Substitutions in a minibinder against an anti-sigma factor antagonist

Target, an anti-sigma factor antagonist from Actinocatenispora: MSRPTFELARADRDELAVLTVSGDIDVDTAWRLREELTTALAERDAVVEMSGVDFLDSTGLGVLVAGYQQGRNSGHRLAIAAAPRRVLDILELTQLTTIFNLYPDLDEAIEALLGSASSAG

Starting minibinder, 82 residues: SRKRIAIIFLGHAAPEAVLADVSENEEEYKKRLEEILSEPDLKKMVEKIVSFFEEVMAENPEITEGTRELIRQLLGIIESYV

Modelled complex:
């Protein structure tokens, strides 16, 4: 009942993993995001698109921190795109805005990680 | 208070990055942390959080350099609230 809105999907773009998450990220759902982040960041840079996120608790925040750290360990970057105000408020409250690579929307995150608008593109 | 909320949020979030590497002792560490986060005196709570993570790092030399850096950064944030 309380989890009918949680959705998580992966759709790679070029050499980037794009994870789209929506609904509540909490103790009951965060493990799914953790598994997908772990899998993706072992092999490539990843973007988490958060525009549909309704709620983030400390477990969900911890999963994002763990993903950031795993990316550092594996040589891959984690970007967070389109975080809604509720998520940004938590990141500001906990002073984690300087740790995460934050972008206002998915397109900007993708462009930043690909690093080029080359004609090969 | 907002300070207490932030500290509790960080206290619950940080183990996800650290305790994954120390799963053998995970339940014991989580139990100790829950007791610490229930401390009503905020200054005492922060002192206990700092001591707790310093002890975890000392007891687990296999924790990566990146994790240690992140833990120290998080502890600095937590200490800044008091």
């Amino acid at each position: 009942m309380s989890r009918p809105t949680f959705e998580l999907a992966r759709a790679d773009r070029d050499e980037l993993a794009v994870l789209t998450v929506s609904g509540d990220i909490d103790v009951d759902t965060a493990w799914r995001l953790r598994e997908e982040l772990t899998t993706a960041l072992a092999e490539r840079d990843a973007v988490v698109e958060m525009s549909g996120v309704d709620f983030l608790d400390s477990t969900g925040l911890g999963v994002l921190v763990a993903g950031y750290q795993q990316g550092r360990n594996s040589g891959h970057r984690l970007a967070i795109a389109a975080a809604p105000r509720r998520v940004l408020d938590i990141l500001e409250l906990t002073q984690l805005t300087t740790i995460f690579n934050l972008y206002p929307d998915l397109d900007e995150a993708i462009e930043a990680l690909l690093g080029s608008a080359s004609s090969a593109g | 208070s907002r300070k207490r909320i932030a500290i509790i949020f960080l206290g619950h979030a940080a183990p996800e990055a650290v305790l994954a590497d120390v799963s053998e002792n995970e339940e014991e560490y989580k139990k100790r942390l829950e007791e610490i986060l229930s401390e009503p005196d905020l200054k005492k709570m922060v002192e206990k959080i700092v001591s707790f993570f310093e002890e975890v790092m000392a007891e687990n030399p296999e924790i990566t350099e990146g994790t240690r850096e992140l833990i120290r950064q998080l502890l600095g944030i937590i200490e800044s609230y008091v």

The site is mostly helical and centres on target Asp57 to Asn73 and Ile90 to Ile99. Binder helix 1 lays Ala6, Phe9, Leu10 and Ala13 on a largely nonpolar patch of target Leu61, Ile90, Leu93, Thr94 and Leu96, while helix 4 meets target Gln69 and Gln95. All structures and outcomes here are computed, so experiments might show something different.

Trial 1 is E16K+L70V+L74R, whose predicted interface is far worse than that of the starting design, the first incumbent. No reliable pose emerges. In the incumbent, binder Glu16 forms a salt bridge with target Arg34, and binder Leu70 and Leu74 respectively pack against target Gln69 and graze Leu96. Lysine may repel that arginine, but the three effects cannot be separated.

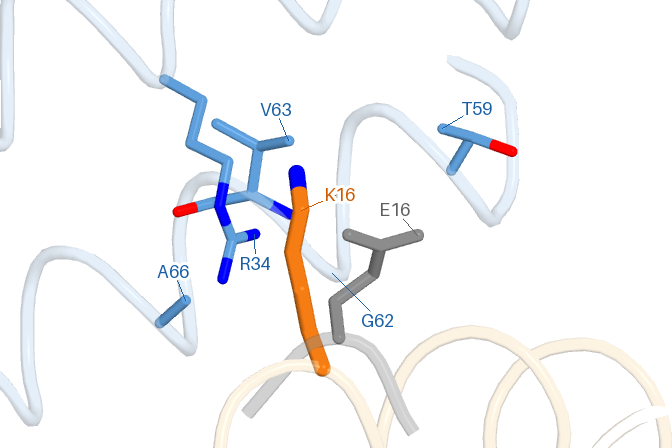
E16K overlaid on the earlier pose, with the old side chain gray, the new one orange, and target residues including Arg34, Thr59 and Gly62 blue. Only one of the repeated predictions is pictured each time, with dashes for its possible hydrogen bonds; the description keeps to bonds found in a majority of the models.

In trial 2, the binder bearing R2K is predicted to engage the target more tightly than the incumbent, and replaces it. Arginine and lysine alike only brush target Leu93 from the start of helix 1, so the contacts do not explain the gain.

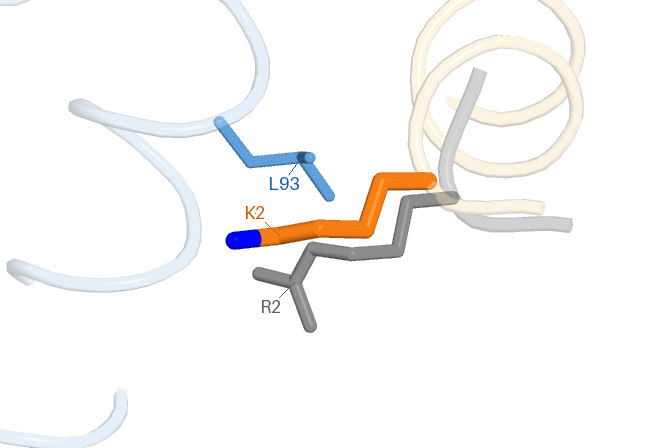
R2K beside target Leu93.

In trial 3, E16Y+A17L+D21E appears to boost modelled binding, and all three helix 1 substitutions carry forward. Binder Tyr16 gives up the salt bridge and backbone hydrogen bond to target Arg34, keeps Thr59 and Gly62, and adds Val63. Binder Leu17 covers target Val65 and Gln69, where alanine met Val65 and Ala66. Binder Glu21 hydrogen-bonds to target Asn73, whereas the shorter aspartate had no lasting partner.

Binder Thr64 and Thr67 also gain hydrogen bonds to target Asn73, and binder Ala20 meets target Gln70, though binder Leu70 and Tyr81 lose packing on target Val65 and Gln95 respectively. Broader coverage of this target helix plausibly outweighs the losses, but no single substitution can be credited.

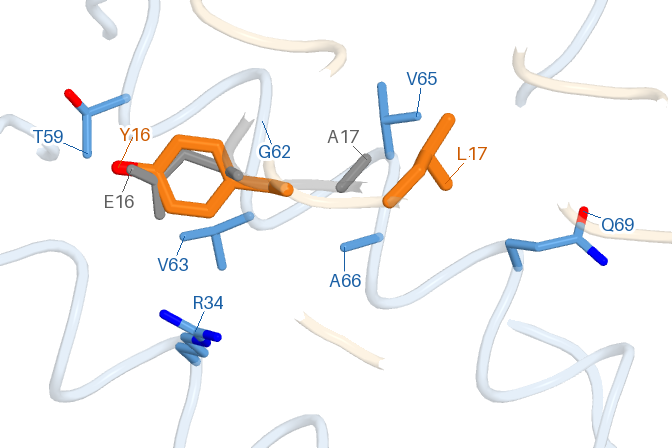
E16Y and A17L with target Arg34, Thr59, Gly62, Val63, Val65, Ala66 and Gln69.

Trial 4, Q73H+L75F+I77L, gives a much poorer computed interface than the incumbent's. On binder helix 4, His73 only grazes target Ile99, against which glutamine packed. Binder Leu77 retains target Gln95, and position 75 has no stable contact either way. Binder Ala13 shifts from target Leu61 to Val65, and binder Ala20 leaves target Gln70, suggesting that changes in helix 4 disturb the seating of helix 1.

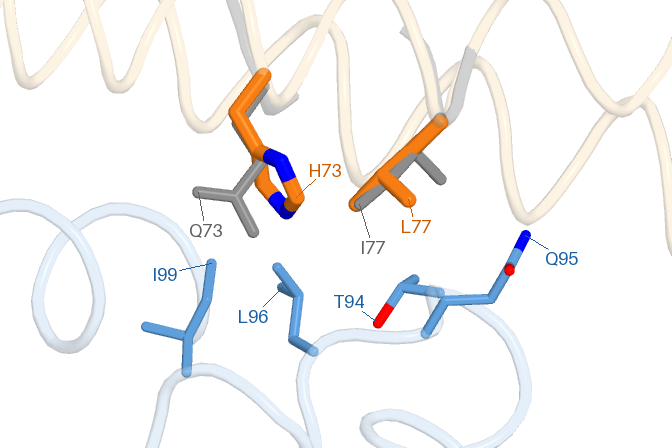
I77L and Q73H with target Thr94, Gln95, Leu96 and Ile99.

In trial 5, the A13G binder is expected to hold the target far less tightly than the incumbent. Alanine's methyl group rests on target Leu61, while glycine merely skims Ser58 and Gly62. Binder Ala20 also loses target Gln70, and binder Glu21 and Thr64 lose their bonds to target Asn73. The methyl probably seats helix 1, and glycine's flexibility may also weaken the helix.

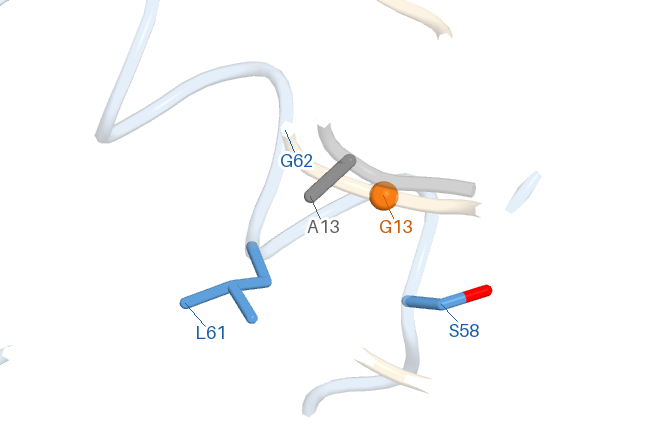
A13G with target Ser58, Leu61 and Gly62.

In trial 6, A13G+L19A+S23P appears to compromise predicted binding severely. The complex cannot be placed with confidence. Binder Leu19 and Ser23 had no persistent target contacts, and removing the Ala13 methyl from target Leu61 could be enough to explain the drop, given trial 5.

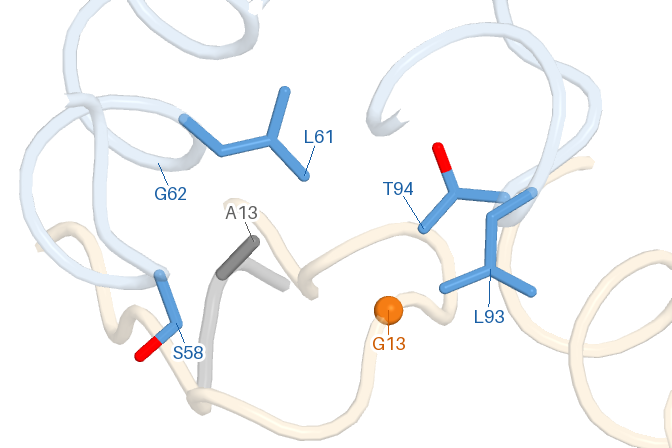
A13G overlaid on the earlier pose, near target Ser58, Leu61 and Gly62.

Trial 7 is H12Y+A13Y+I77N, and its modelled interface falls far below the incumbent's. Previously binder His12 hydrogen-bonded to target Ser58, Ala13 met target Leu61 and Ile77 met target Gln95. Now there is no dependable pose. Tyrosine may be too bulky for the alanine's space, although the other substitutions could contribute.

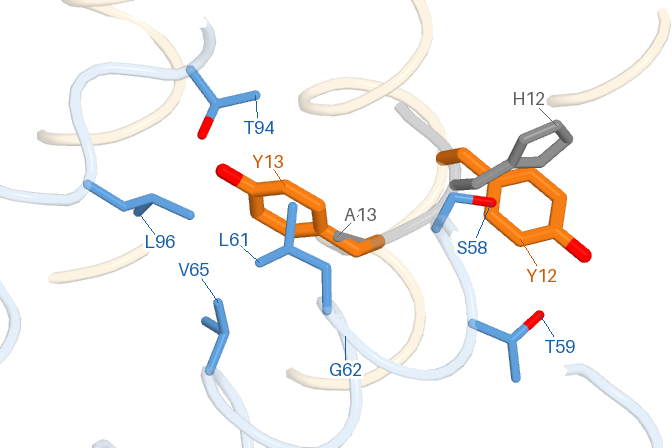
A13Y and H12Y with target residues including Ser58, Leu61 and Val65.

In trial 8, the binder bearing K2M+A13G+Y16I is predicted to engage much more weakly than the incumbent. Binder Met2 now packs against target Leu93, and the binder Gly66 backbone bonds to target Gln69. However, binder Gly13 loses target Leu61, binder Ile16 loses target Val63, and contacts elsewhere with target Gln70, Asn73 and Ile99 drop away. With A13G present, the effects of the other two remain unknown.

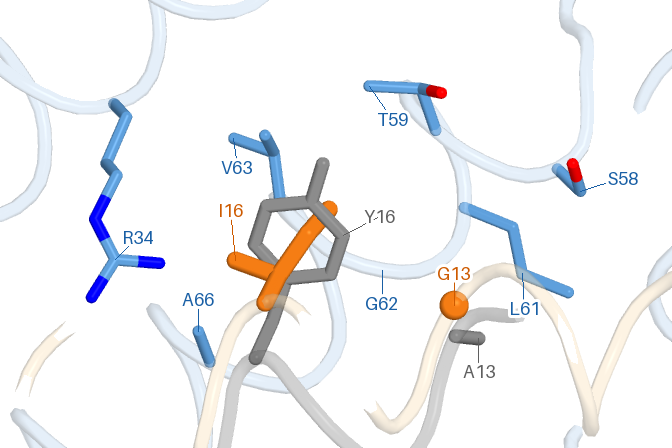
Y16I and A13G with target residues including Thr59, Leu61, Gly62 and Val63.

In trial 9, I5T appears neutral in the prediction, and the incumbent stays. Either side chain only brushes target Leu93, so this edge of helix 1 seems to tolerate a polar residue. Binder Thr64 loses its hydrogen bond to target Asn73 without evident cost.

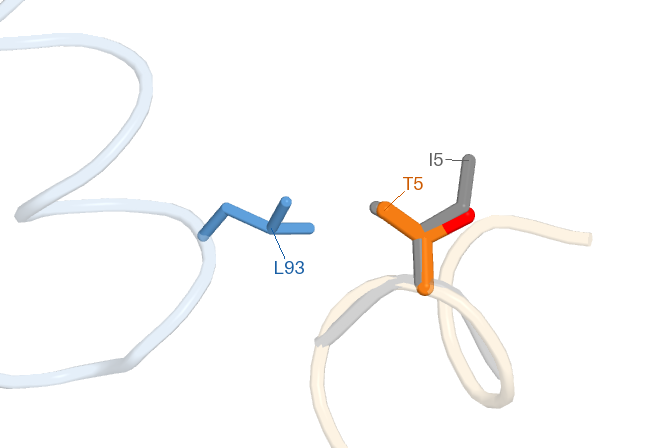
I5T beside target Leu93.

Trial 10, S23P, yields a computed interface that is likely worse than the incumbent's. This binder loop position has no steady hold on the target before or after, and the binder Gly66 backbone gains a bond to target Gln69. The contacts leave the decline unexplained, though proline may strain the loop.

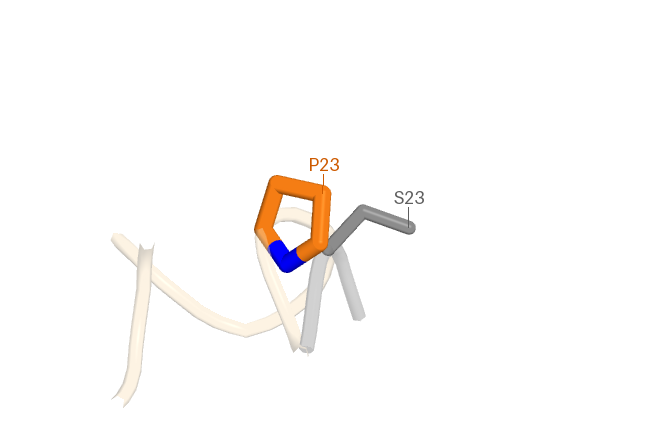
S23P, with no target residue near enough to draw.

In trial 11, the Y16N binder is expected to bind far less tightly than the incumbent. Tyrosine spans target Thr59, Gly62 and Val63, while asparagine reaches only Gly62. Binder Ala20 loses target Gln70, and binder Thr64 and Thr67 lose target Asn73. A broad ring probably suits the shallow surface around the target glycine better than a short amide does.

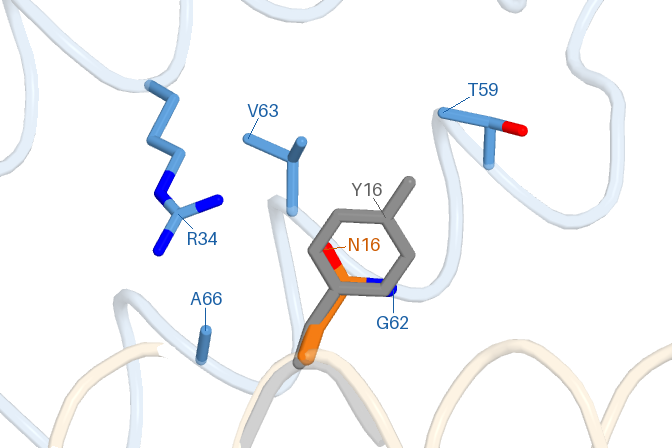
Y16N with target Arg34, Thr59, Gly62, Val63 and Ala66.

In trial 12, A6L+T67N+Q73W appears to weaken modelled binding sharply. No trustworthy pose remains. In the incumbent, binder Ala6, Thr67 and Gln73 meet target Leu93, Asn73 and Ile99 respectively. Leucine or tryptophan may crowd the interface, or asparagine may miss threonine's hydrogen bond.

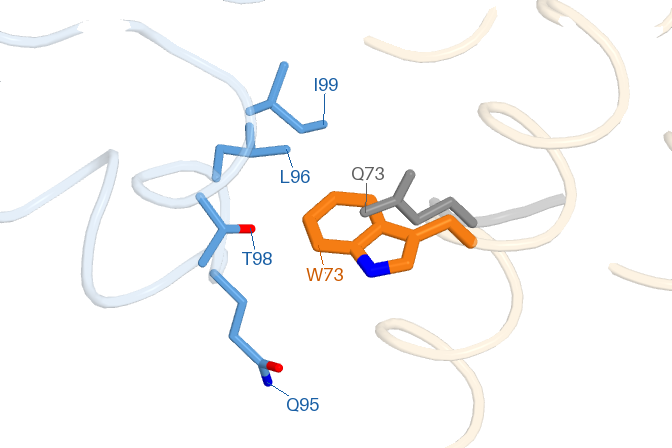
Q73W with target Gln95, Leu96, Thr98 and Ile99.

Trial 13 is E55K, with a predicted interface about equal to the incumbent's, and it is not kept. Neither residue makes lasting target contact from binder helix 3, which probably explains why reversing the charge matters little.

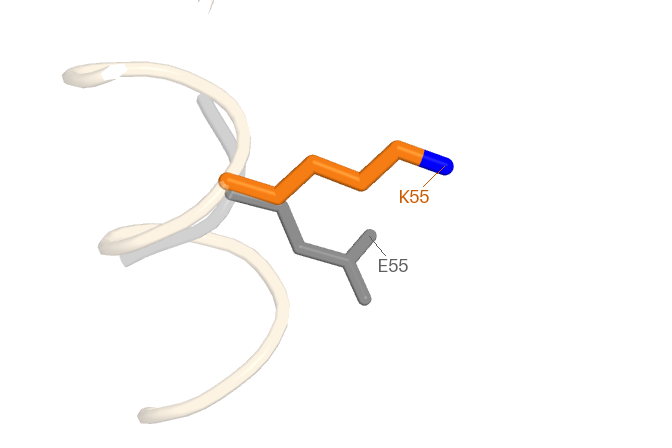
E55K, with no target residue within drawing range.

In trial 14, the binder bearing A6L+L10M+E21F is predicted to grip far more loosely than the incumbent. Its placement is uncertain. Binder Ala6 had packed against target Leu93, and binder Leu10 against target Thr94 and Leu96, while phenylalanine cannot reproduce the glutamate's hydrogen bond to target Asn73. A6L is shared with trial 12, which suggests crowding without isolating it.

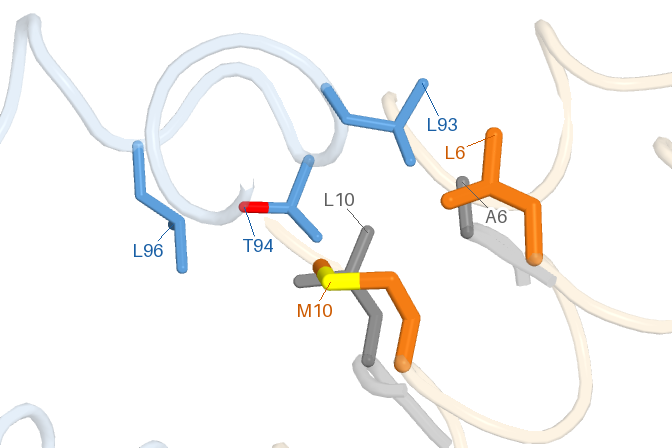
L10M and A6L with target Leu93, Thr94 and Leu96.

In trial 15, K3R appears to leave computed binding unchanged, so the incumbent stands. This helix 1 position keeps its positive charge and has no regular target partner in either form.

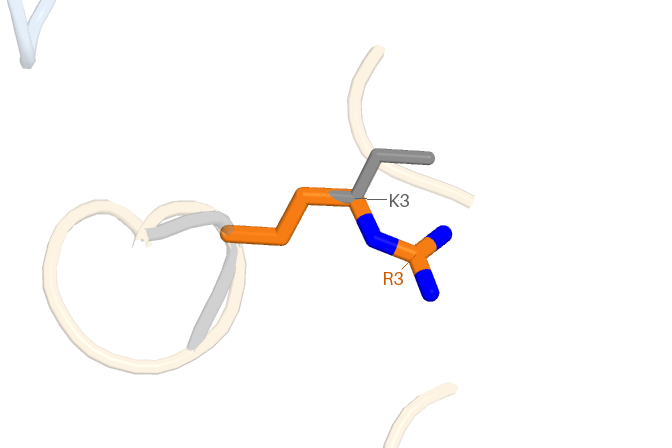
K3R, with no target residue close enough to show.

Trial 16 is K2M+F9D+Y81T, and its predicted interface is far worse than the incumbent's. No credible pose is found. Binder Lys2 only grazed target Leu93, but binder Phe9 lay against target Asp57, Ser58, Ile90 and Thr94, and binder Tyr81 hydrogen-bonded to target Gln95 and the Leu93 backbone. Aspartate would replace a ring with a negative charge near target Asp57, and threonine is probably too short for tyrosine's bonds. Either could contribute.

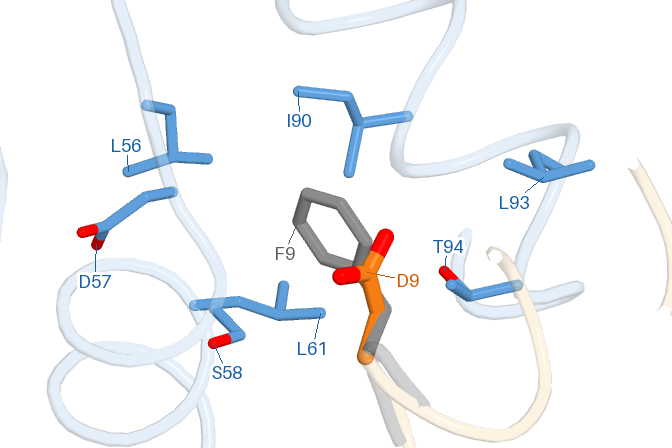
F9D overlaid on the earlier pose, near target Asp57, Ser58, Ile90 and Thr94.

The best design overall carries R2K+E16Y+A17L+D21E from trials 2 and 3. It is predicted to bind better than the start, and its interface is modelled with confidence.

Final sequence: SKKRIAIIFLGHAAPYLVLAEVSENEEEYKKRLEEILSEPDLKKMVEKIVSFFEEVMAENPEITEGTRELIRQLLGIIESYV

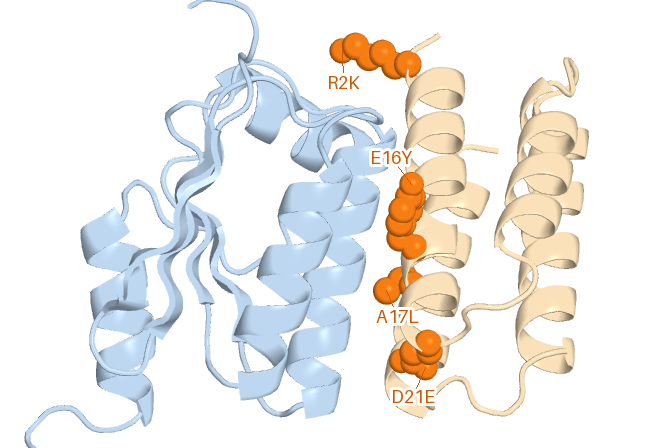
The final complex, with the target pale blue, the binder pale orange and the side chains that differ from the start as orange spheres.

Against this target, the predictions favor a closely seated helix 1. The clearest evidence supports alanine at binder position 13, against target Leu61, and a large aromatic residue, tyrosine, at position 16, over target Thr59, Gly62 and Val63. Lysine is favored over arginine at binder position 2, for no evident reason.

Other preferences rest on contacts and grouped substitutions. They point to a small residue at binder position 6, nonpolar side chains at 9, 10, 17, 70 and 77, and glutamine at 73 against target Ile99. Around these sit hydrogen bonds from binder His12 to target Ser58, binder Glu21 and Thr67 to target Asn73, and binder Ser80 and Tyr81 to target Gln95.

In the binder, the predictions disfavor glycine at 13, asparagine at 16 and proline at 23. Less certainly, they argue against added bulk at 6 or 13, and against like charges facing target Arg34 or Asp57.